The binder covers a mixed surface on its target, a bacterial DUF3718 domain-containing protein: one greasy helix face, the strands beside it, and a polar loop that follows the helix. The binder is a nanobody, which meets this surface with its three CDR loops and part of its framework. Every structure and every effect reported here is computed, resting on how a structure prediction model scores the interface; nothing is measured, and whether any of these designs binds is unknown.

Target sequence: MKVILFLVISGISNGSDEAFNYQLQKEYTDTKECVQASIIMRKVLRAEDNLQARETDVFAHCEISKEGLNAEEYSQESNKIRRLEKFYTTTKW

Starting nanobody sequence: QVQLQESGGGLVQAGGSLRLSCAVSGITVSDAHMYWYRQAPGKQRELVAIIVDIDLEFYADSAKGRFTISRDNTKNTVYLQMDNLKPEDTAVYYCNARRGGRSYWGQGTQVTVSS

Structure prediction before any mutation:
């Protein structure tokens, strides 16, 4: 099973006043690892707010691959991602 | 004093490979979050890859499957392996280290991919 962590880092460069939108990704085989990494990366990238940019936003989310899954399996795994995100966002780990 | 020095750029034909190096002094790369950016003439600088720890590396869509970021803690050096290079990869590539709320940049290395 494949799950993909999508990172989007956006903001406005203080030097150029140009908006930027960086989109990055990493593939995982374990949904828990993906969700844990997404929360870590959100914290890491938000903490680096002195990167000569303003109005920065960091989006990190795991999305399950549909390959090899039927619609019920995809829905169940997607719901698991949302539950894990909520759990790790509200619980120290 | 923190210094970052990129090397390994040059002229290469499309489909070729290059390995960029970023030699770091003044800080330990394992204590920093390391980034590769690139900037082509007349374009906005763009983020290419991030490495924040072993197994925490991320790639822009334009680099996915072709580029690999890595580090060697014993040499205090970060690498960007670039395979299957395309003319649109032509740019100055910059190494960036972020540690303790501070950001350090190298001077850049030119990569030119001819068709």
């Amino acid at each position: 099973m494949k799950v993909i962590l999508f990172l989007v880092i956006s903001g406005i460069s203080n030097g150029s006043d140009e908006a930027f939108n960086y989109q990055l990704q990493k593939e995982y085989t374990d949904t828990k690892e993906c969700v844990q990494a997404s929360i870590i990366m959100r914290k890491v990238l938000r903490a680096e707010d002195n990167l000569q940019a303003r109005e920065t936003d960091v989006f990190a989310h795991c999305e399950i691959s549909k390959e090899g899954l039927n619609a019920e399996e995809y829905s169940q795994e997607s719901n698991k991602i949302r539950r894990l995100e909520k759990f790790y966002t509200t619980t120290k780990w | 004093q923190v210094q970052l020095q990129e090397s390994g750029g040059g002229l290469v034909q499309a489909g070729g490979s290059l390995r960029l190096s970023c030699a770091v002094s003044g800080i330990t790369v394992s204590d920093a979050h390391m980034y590769w950016y690139r900037q082509a003439p007349g374009k906005q600088r763009e983020l290419v890859a991030i490495i924040v720890d072993i197994d925490l590396e991320f790639y822009a869509d334009s680099a996915k499957g072709r580029f690999t970021i890595s580090r060697d803690n014993t040499k205090n050096t970060v690498y960007l392996q670039m395979d299957n290079l395309k003319p649109e990869d032509t740019a100055v590539y910059y190494c960036n280290a972020r540690r303790g709320g501070r950001s350090y940049w190298g001077q850049g290395t030119q990569v030119t991919v001819s068709s």

Residues are numbered sequentially along each chain, not by an antibody scheme. In the starting model, CDR2 does much of the work. Binder F58 lies across target strand residues L5, L7, L24, Q25 and K26 and reaches M41 on the helix, E57 forms a salt bridge with target K26, and the backbone of Y59 pairs with that of target Q25. From CDR1, H33 and Y35 both hydrogen-bond to target E48, at the start of the loop, while R98 in CDR3 forms a salt bridge with the same residue. Framework residues Y37 and L47 rest against target Y22. Each step below applies one or two swaps to the reference, meaning the best-ranked design up to that point.

The first step pairs F58->V in CDR2 with S103->A in CDR3. For binding to the target, F58->V/S103->A is predicted to be strongly beneficial, and both swaps enter the reference. F58 spreads over L5, L7, L24, Q25, K26 and M41 of the target; V58 keeps only L24, Q25 and M41. Position 103 stays at the margin, grazing target L51 before and Q52 after, and R98 loses its salt bridge with target E48. The contacts shrink, so they do not explain the gain. One inference is that the smaller valine relieves crowding between strand and helix, though the two swaps are not separated.

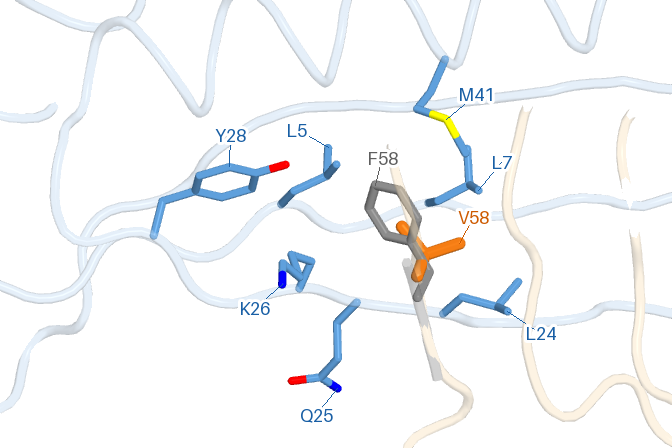
Close-up of F58->V, with the old side chain in gray, the new one in orange and target residues, including L24, Q25 and M41, in blue. Throughout, dashed lines are the polar contacts of just the one model drawn; only those that persist from model to model count as bonds in the text.

The next step combines Y35->F in CDR1 with G101->A in CDR3. Applied to the reference, Y35->F/G101->A is predicted to disfavor binding by a large margin, and the reference stands. Y35 hydrogen-bonds to target E48, whereas F35 rests on target L45 and N50. G101 makes slight contact with target L51, and A101 has no steady partner. R98 also stops packing on E48. Phenylalanine has no polar group to offer the acidic E48, which may contribute, but the G101 swap shares the result.

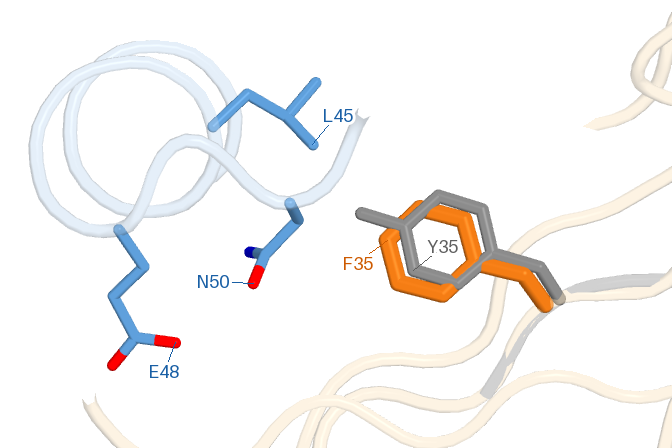
Close-up of Y35->F beside target residues L45, E48 and N50.

Step three joins E57->Y in CDR2 with A103->P in CDR3. Incorporating E57->Y/A103->P will, by prediction, reduce affinity greatly, so neither swap is kept. In the reference, E57 holds target K26 through a salt bridge, while A103 only brushes target Q52. With both swaps in place, the model no longer settles on a trustworthy arrangement, so no new contacts can be read. Tyrosine carries no negative charge to pair with the lysine, a plausible part of the loss, although the proline may also matter.

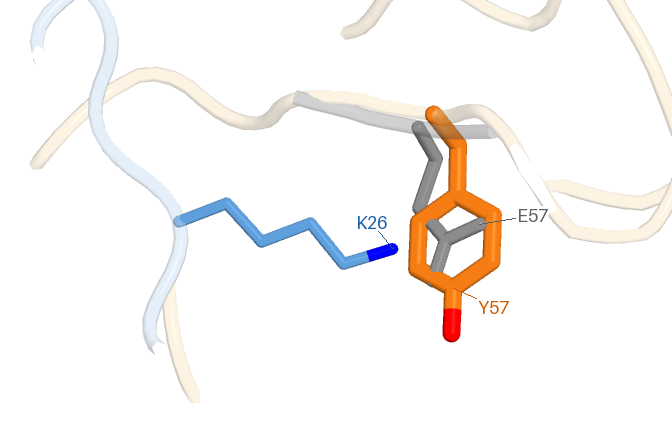
Close-up of E57->Y facing target residue K26.

Step four is a single swap in CDR1, H33->N. The H33->N variant is predicted to show stronger binding than the reference, by a clear step, and it becomes the new reference. H33 packs against target V44 and E48, at the end of the helix and the start of the loop. N33 instead uses its side chain to hydrogen-bond to the backbone of V44. Around it, V52 now packs on V44 and the backbone of G101 hydrogen-bonds to E48, while Y35 gives up its own bond to E48. A small polar side chain that can satisfy exposed backbone seems to suit this spot.

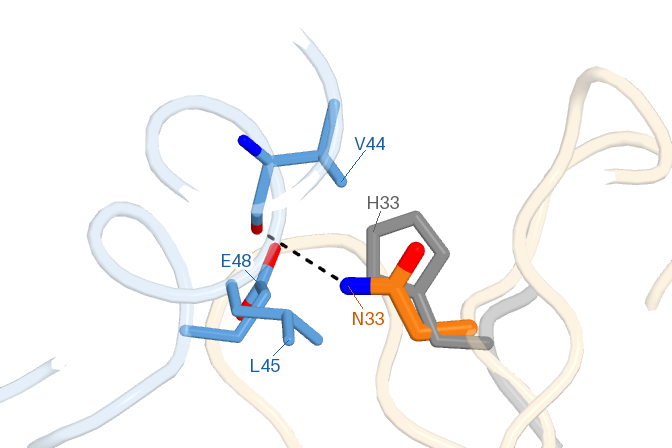
Close-up of H33->N near target residues V44, L45 and E48.

Step five places Y35->R in CDR1 together with L56->V in CDR2. Record for Y35->R/L56->V. Predicted outcome: a large loss of affinity, leaving the reference unchanged. Beforehand, Y35 packs on target L45, and L56 sits on the helix against A37, I40 and M41. Afterwards the model offers no reliable placement for either side chain. Arginine puts a charge beside a greasy leucine, and valine is shorter than the leucine it replaces; either could hurt, and the pair cannot be untangled here.

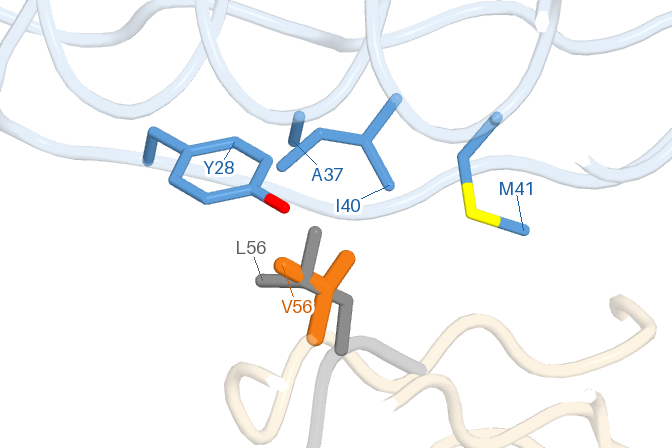
Close-up of L56->V against target helix residues A37, I40 and M41, with Y28 nearby.

Step six returns to CDR2 with L56->W and Y59->H. For binding to the target, L56->W/Y59->H is predicted to be strongly detrimental, and it is set aside. L56 fills its place on target A37, I40 and M41, and Y59 pairs backbone to backbone with target Q25. The new model is too uncertain to show what replaces these contacts. Tryptophan is much bulkier than leucine and may not fit the same space, but histidine at 59 could share the blame.

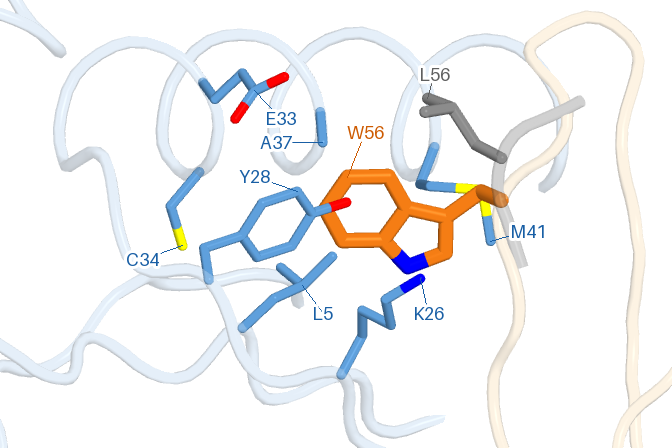
L56->W laid onto the pose of the earlier design, near target residues A37 and M41, with L5, K26, Y28, E33 and C34 also drawn.

Step seven tests position 56 alone, with L56->M. Applied to the reference, L56->M is predicted to disfavor binding, a plain loss rather than a large one, so L56 remains. M56 still packs on target A37, I40 and M41, just as the leucine does. The differences lie elsewhere: N33 loses its hydrogen bond to the V44 backbone, and Y35 and I50 both come away from target L45. Methionine is longer and more flexible than leucine, so it may fill the site less neatly and unsettle its neighbors.

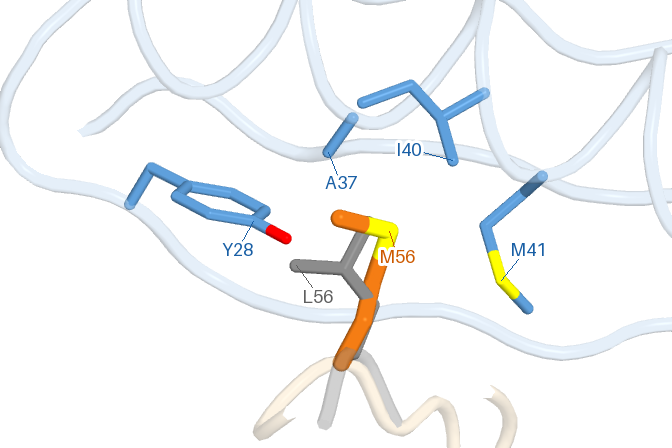
Close-up of L56->M over target residues A37, I40 and M41, with Y28 nearby.

Step eight makes two CDR2 swaps, D53->S and E57->D. Incorporating D53->S/E57->D will, by prediction, boost affinity clearly, and both swaps join the reference. Position 53 has no steady target contact before or after. At 57, the shorter acid keeps the salt bridge with target K26 and also packs against it. Y35 regains its hydrogen bond to E48, R98 its salt bridge there, and V52 reaches L45; in exchange, N33 loses its bond to the V44 backbone, and Y35 and I50 leave L45. Keeping the negative charge opposite K26 fits the result, but D53->S cannot be excluded as a contributor.

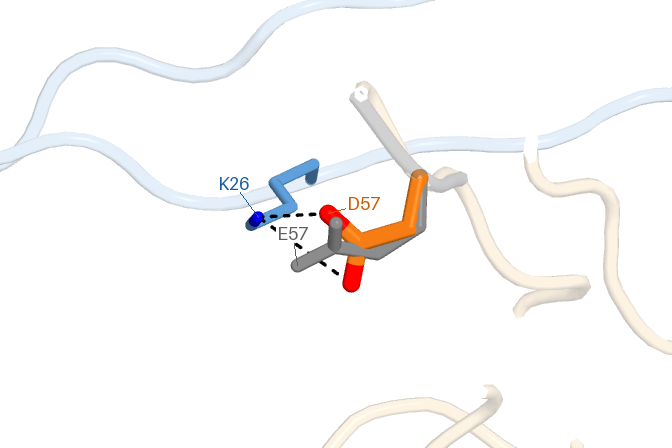
Close-up of E57->D facing target residue K26.

Step nine changes CDR3 alone, with G101->S. The G101->S variant is expected to show binding on par with the reference, so the glycine stays. G101 lightly touches D49, L51 and Q52 in the target loop, and S101 packs more firmly on D49 and L51. Meanwhile R98 loses its salt bridge with target E48. The new contact and the lost one may simply offset each other.

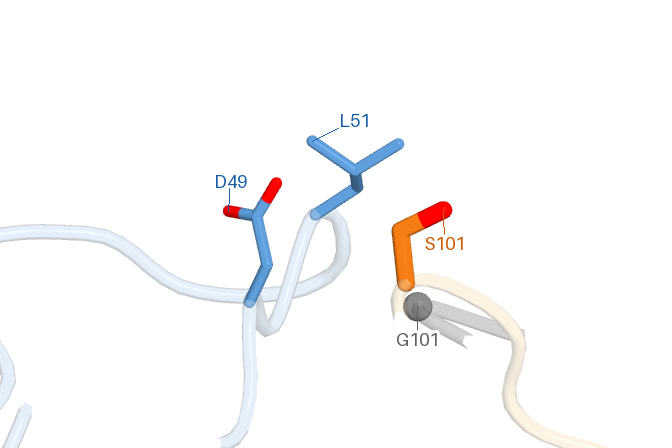
Close-up of G101->S beside target loop residues D49 and L51.

Step ten puts phenylalanine back at 58, V58->F, alongside R99->K in CDR3. Record for V58->F/R99->K. Predicted outcome: a plain loss of affinity, and the reference holds. F58 again spreads over target L5, L7, L24, Q25, K26 and M41, well beyond the L24, Q25 and M41 that V58 touches. Position 99 has no steady target contact either way. I50 gains L45, but V52 loses it, and D57 no longer packs on K26. Wider coverage again fails to bring better predicted binding, which agrees with the idea that the large ring crowds this site, though R99->K is changed as well.

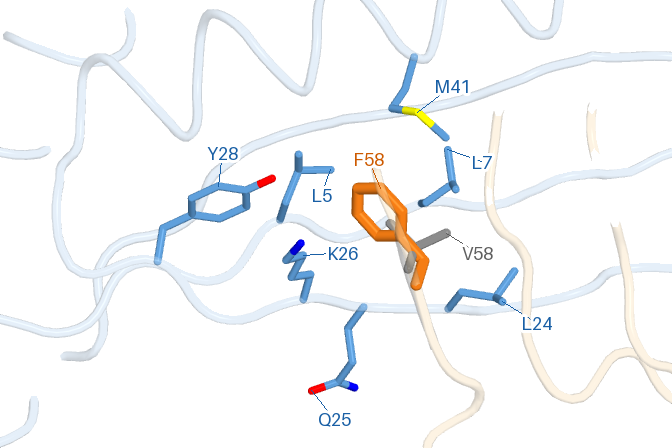
Close-up of V58->F among target residues L5, L7, L24, Q25, K26, Y28 and M41.

Step eleven combines Y35->L in CDR1 with Y59->N in CDR2. For binding to the target, Y35->L/Y59->N is predicted to be strongly detrimental, and neither swap is retained. Y35 gives up its hydrogen bond to target E48, and L35 finds no steady partner. N59 keeps the backbone pairing with target Q25, which does not depend on the side chain. Nearby, V52 leaves L45 and V58 leaves Q25, while I50 gains L45. Leucine has nothing polar to offer E48, a likely factor, but the loss of the tyrosine ring at 59 may also count.

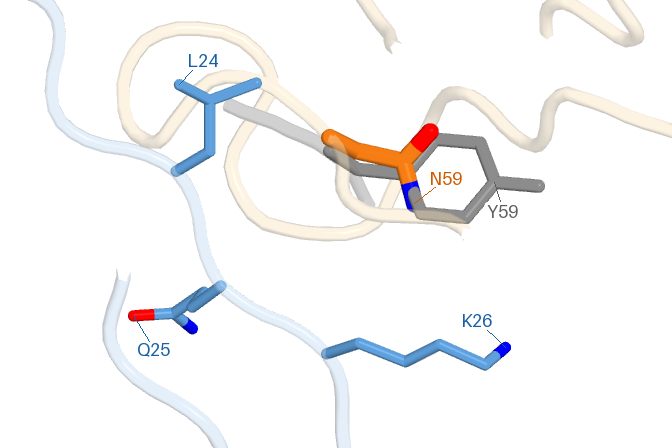
Close-up of Y59->N along target strand residues L24, Q25 and K26.

Step twelve joins D57->P in CDR2 with R98->Y in CDR3. Applied to the reference, D57->P/R98->Y is predicted to disfavor binding heavily, and it is dropped. D57 packs on target K26 and forms a salt bridge with it; P57 only packs. R98 forms a salt bridge with target E48 and a hydrogen bond to N50; Y98 merely packs on both. Some contacts appear, including Y35 on L45 and W105 on Q52, but they do not make up the difference. Two charge pairings vanish at once, the simplest reading of the loss, with no way to divide it between them.

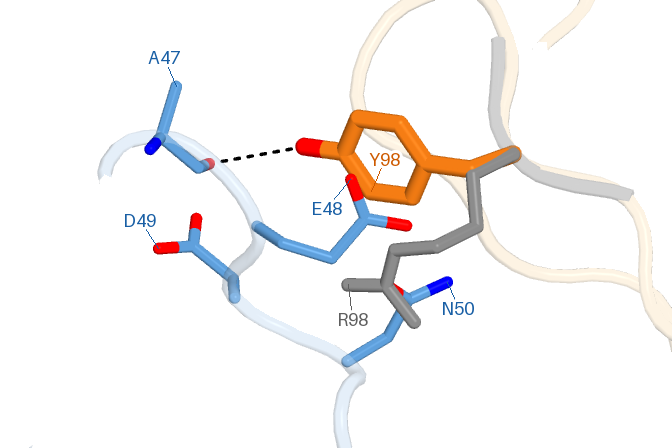
R98->Y at target residues A47, E48, D49 and N50, with the old binder laid onto the new pose.

Step thirteen tests D57->Y by itself. Incorporating D57->Y will, by prediction, reduce affinity greatly, so the aspartate stays. D57 packs on target K26 and pairs with its charge. With Y57, the model gives no dependable pose, so the replacement contacts are unknown. The swap removes the negative charge facing the lysine and adds a bulky ring, and either change could account for the loss.

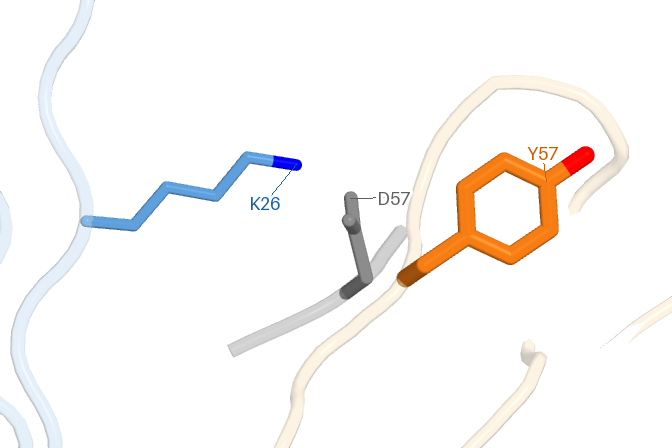
Close-up of D57->Y facing target residue K26.

Step fourteen is I50->L in CDR2. The I50->L variant is expected to show binding on par with the reference, and the isoleucine is kept. I50 packs on target L24, while L50 spreads light touches over L7, I9, L24 and M41. The two side chains are close in size and equally greasy, which fits a neutral result in this hydrophobic patch.

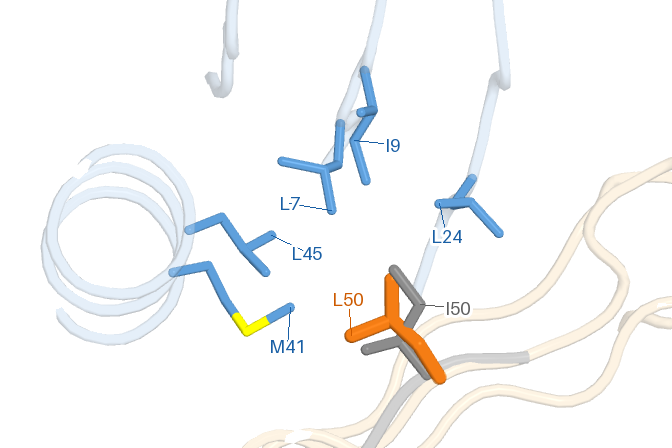
Close-up of I50->L near target residues L7, I9, L24, M41 and L45.

Step fifteen places the other large aromatic at 57, D57->F. Record for D57->F. Predicted outcome: a large loss of affinity, and the reference is unchanged. The contact at stake is again the packing and salt bridge between D57 and target K26, and again the model cannot place the new side chain with confidence. Phenylalanine, like tyrosine, is bulky and cannot supply the missing negative charge.

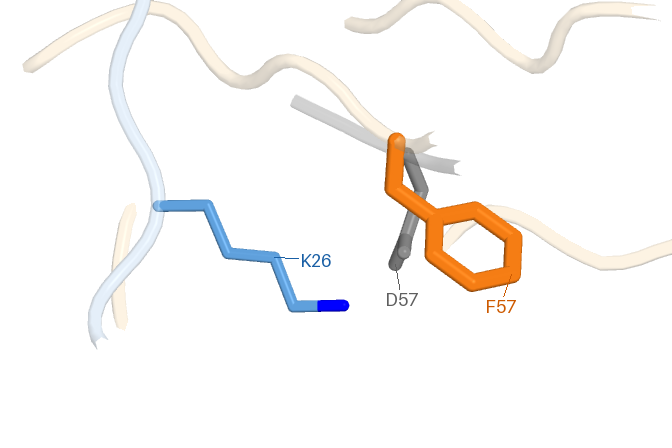
D57->F laid onto the pose of the earlier design, facing target residue K26.

Step sixteen swaps Y35->H alone in CDR1. For binding to the target, Y35->H is predicted to be neutral, and the tyrosine stays. Y35 hydrogen-bonds to target E48, which H35 only grazes. I50 also leaves L24, V52 leaves L45, and R98 loses its salt bridge with E48. Losses like these would normally point to a worse prediction, so the contacts do not explain the level result. Histidine does at least keep a polar, aromatic side chain near the acid.

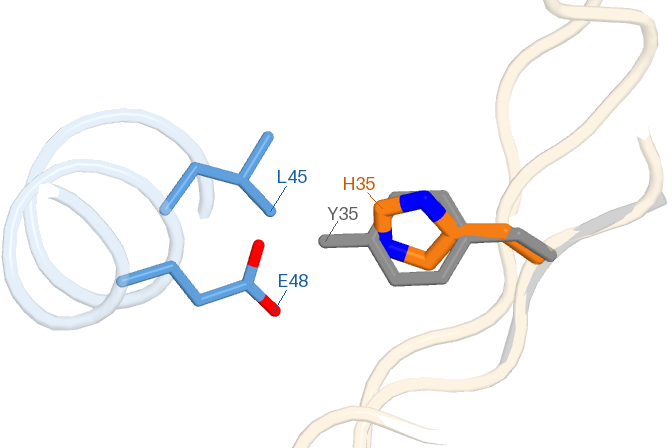
Close-up of Y35->H near target residues L45 and E48.

The best design overall is therefore the reference set at step eight, which carries H33->N, D53->S, E57->D, F58->V and S103->A relative to the start. It is predicted to bind far better than the starting nanobody, and its modelled interface is confident.

Final nanobody sequence: QVQLQESGGGLVQAGGSLRLSCAVSGITVSDANMYWYRQAPGKQRELVAIIVSIDLDVYADSAKGRFTISRDNTKNTVYLQMDNLKPEDTAVYYCNARRGGRAYWGQGTQVTVSS

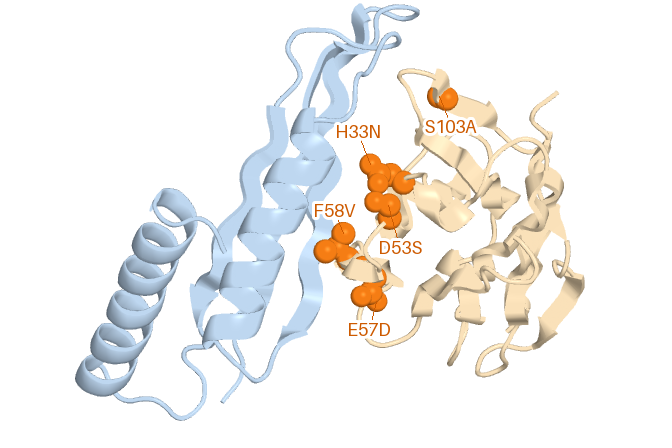
The whole final complex, with the target in pale blue, the binder in pale orange and the side chains that differ from the start shown as orange spheres.

What this target wants, as far as the predictions go, is a CDR2 that matches it closely. Position 57 should carry an acid opposite target K26: aspartate and glutamate both form the salt bridge, while tyrosine and phenylalanine each bring a large predicted loss when swapped in alone. Position 56 favors leucine on the helix at A37, I40 and M41; methionine alone is predicted to be worse, and valine and tryptophan fare badly in company with other swaps. Position 58 favors compact valine over phenylalanine, a pattern seen in both directions but always with a second swap present. Position 50 accepts isoleucine or leucine.

In CDR1, asparagine is favored over histidine at 33. Position 35 tolerates tyrosine or histidine near target E48; phenylalanine, leucine and arginine appear only in losing pairs, so caution there is sensible but not proven. In CDR3, R98 is worth keeping for its contacts with E48 and N50, though its one replacement is tested alongside the loss of D57. Position 101 accepts glycine or serine. The backbone pairing of Y59 with Q25 survives a change to asparagine, yet both swaps there come in losing pairs. V52, I54 and the framework contacts of Y37, L47 and K64 are never varied, so their importance is only inferred from the model. Above all, the predictions favor matched charge and snug fit over sheer contact area.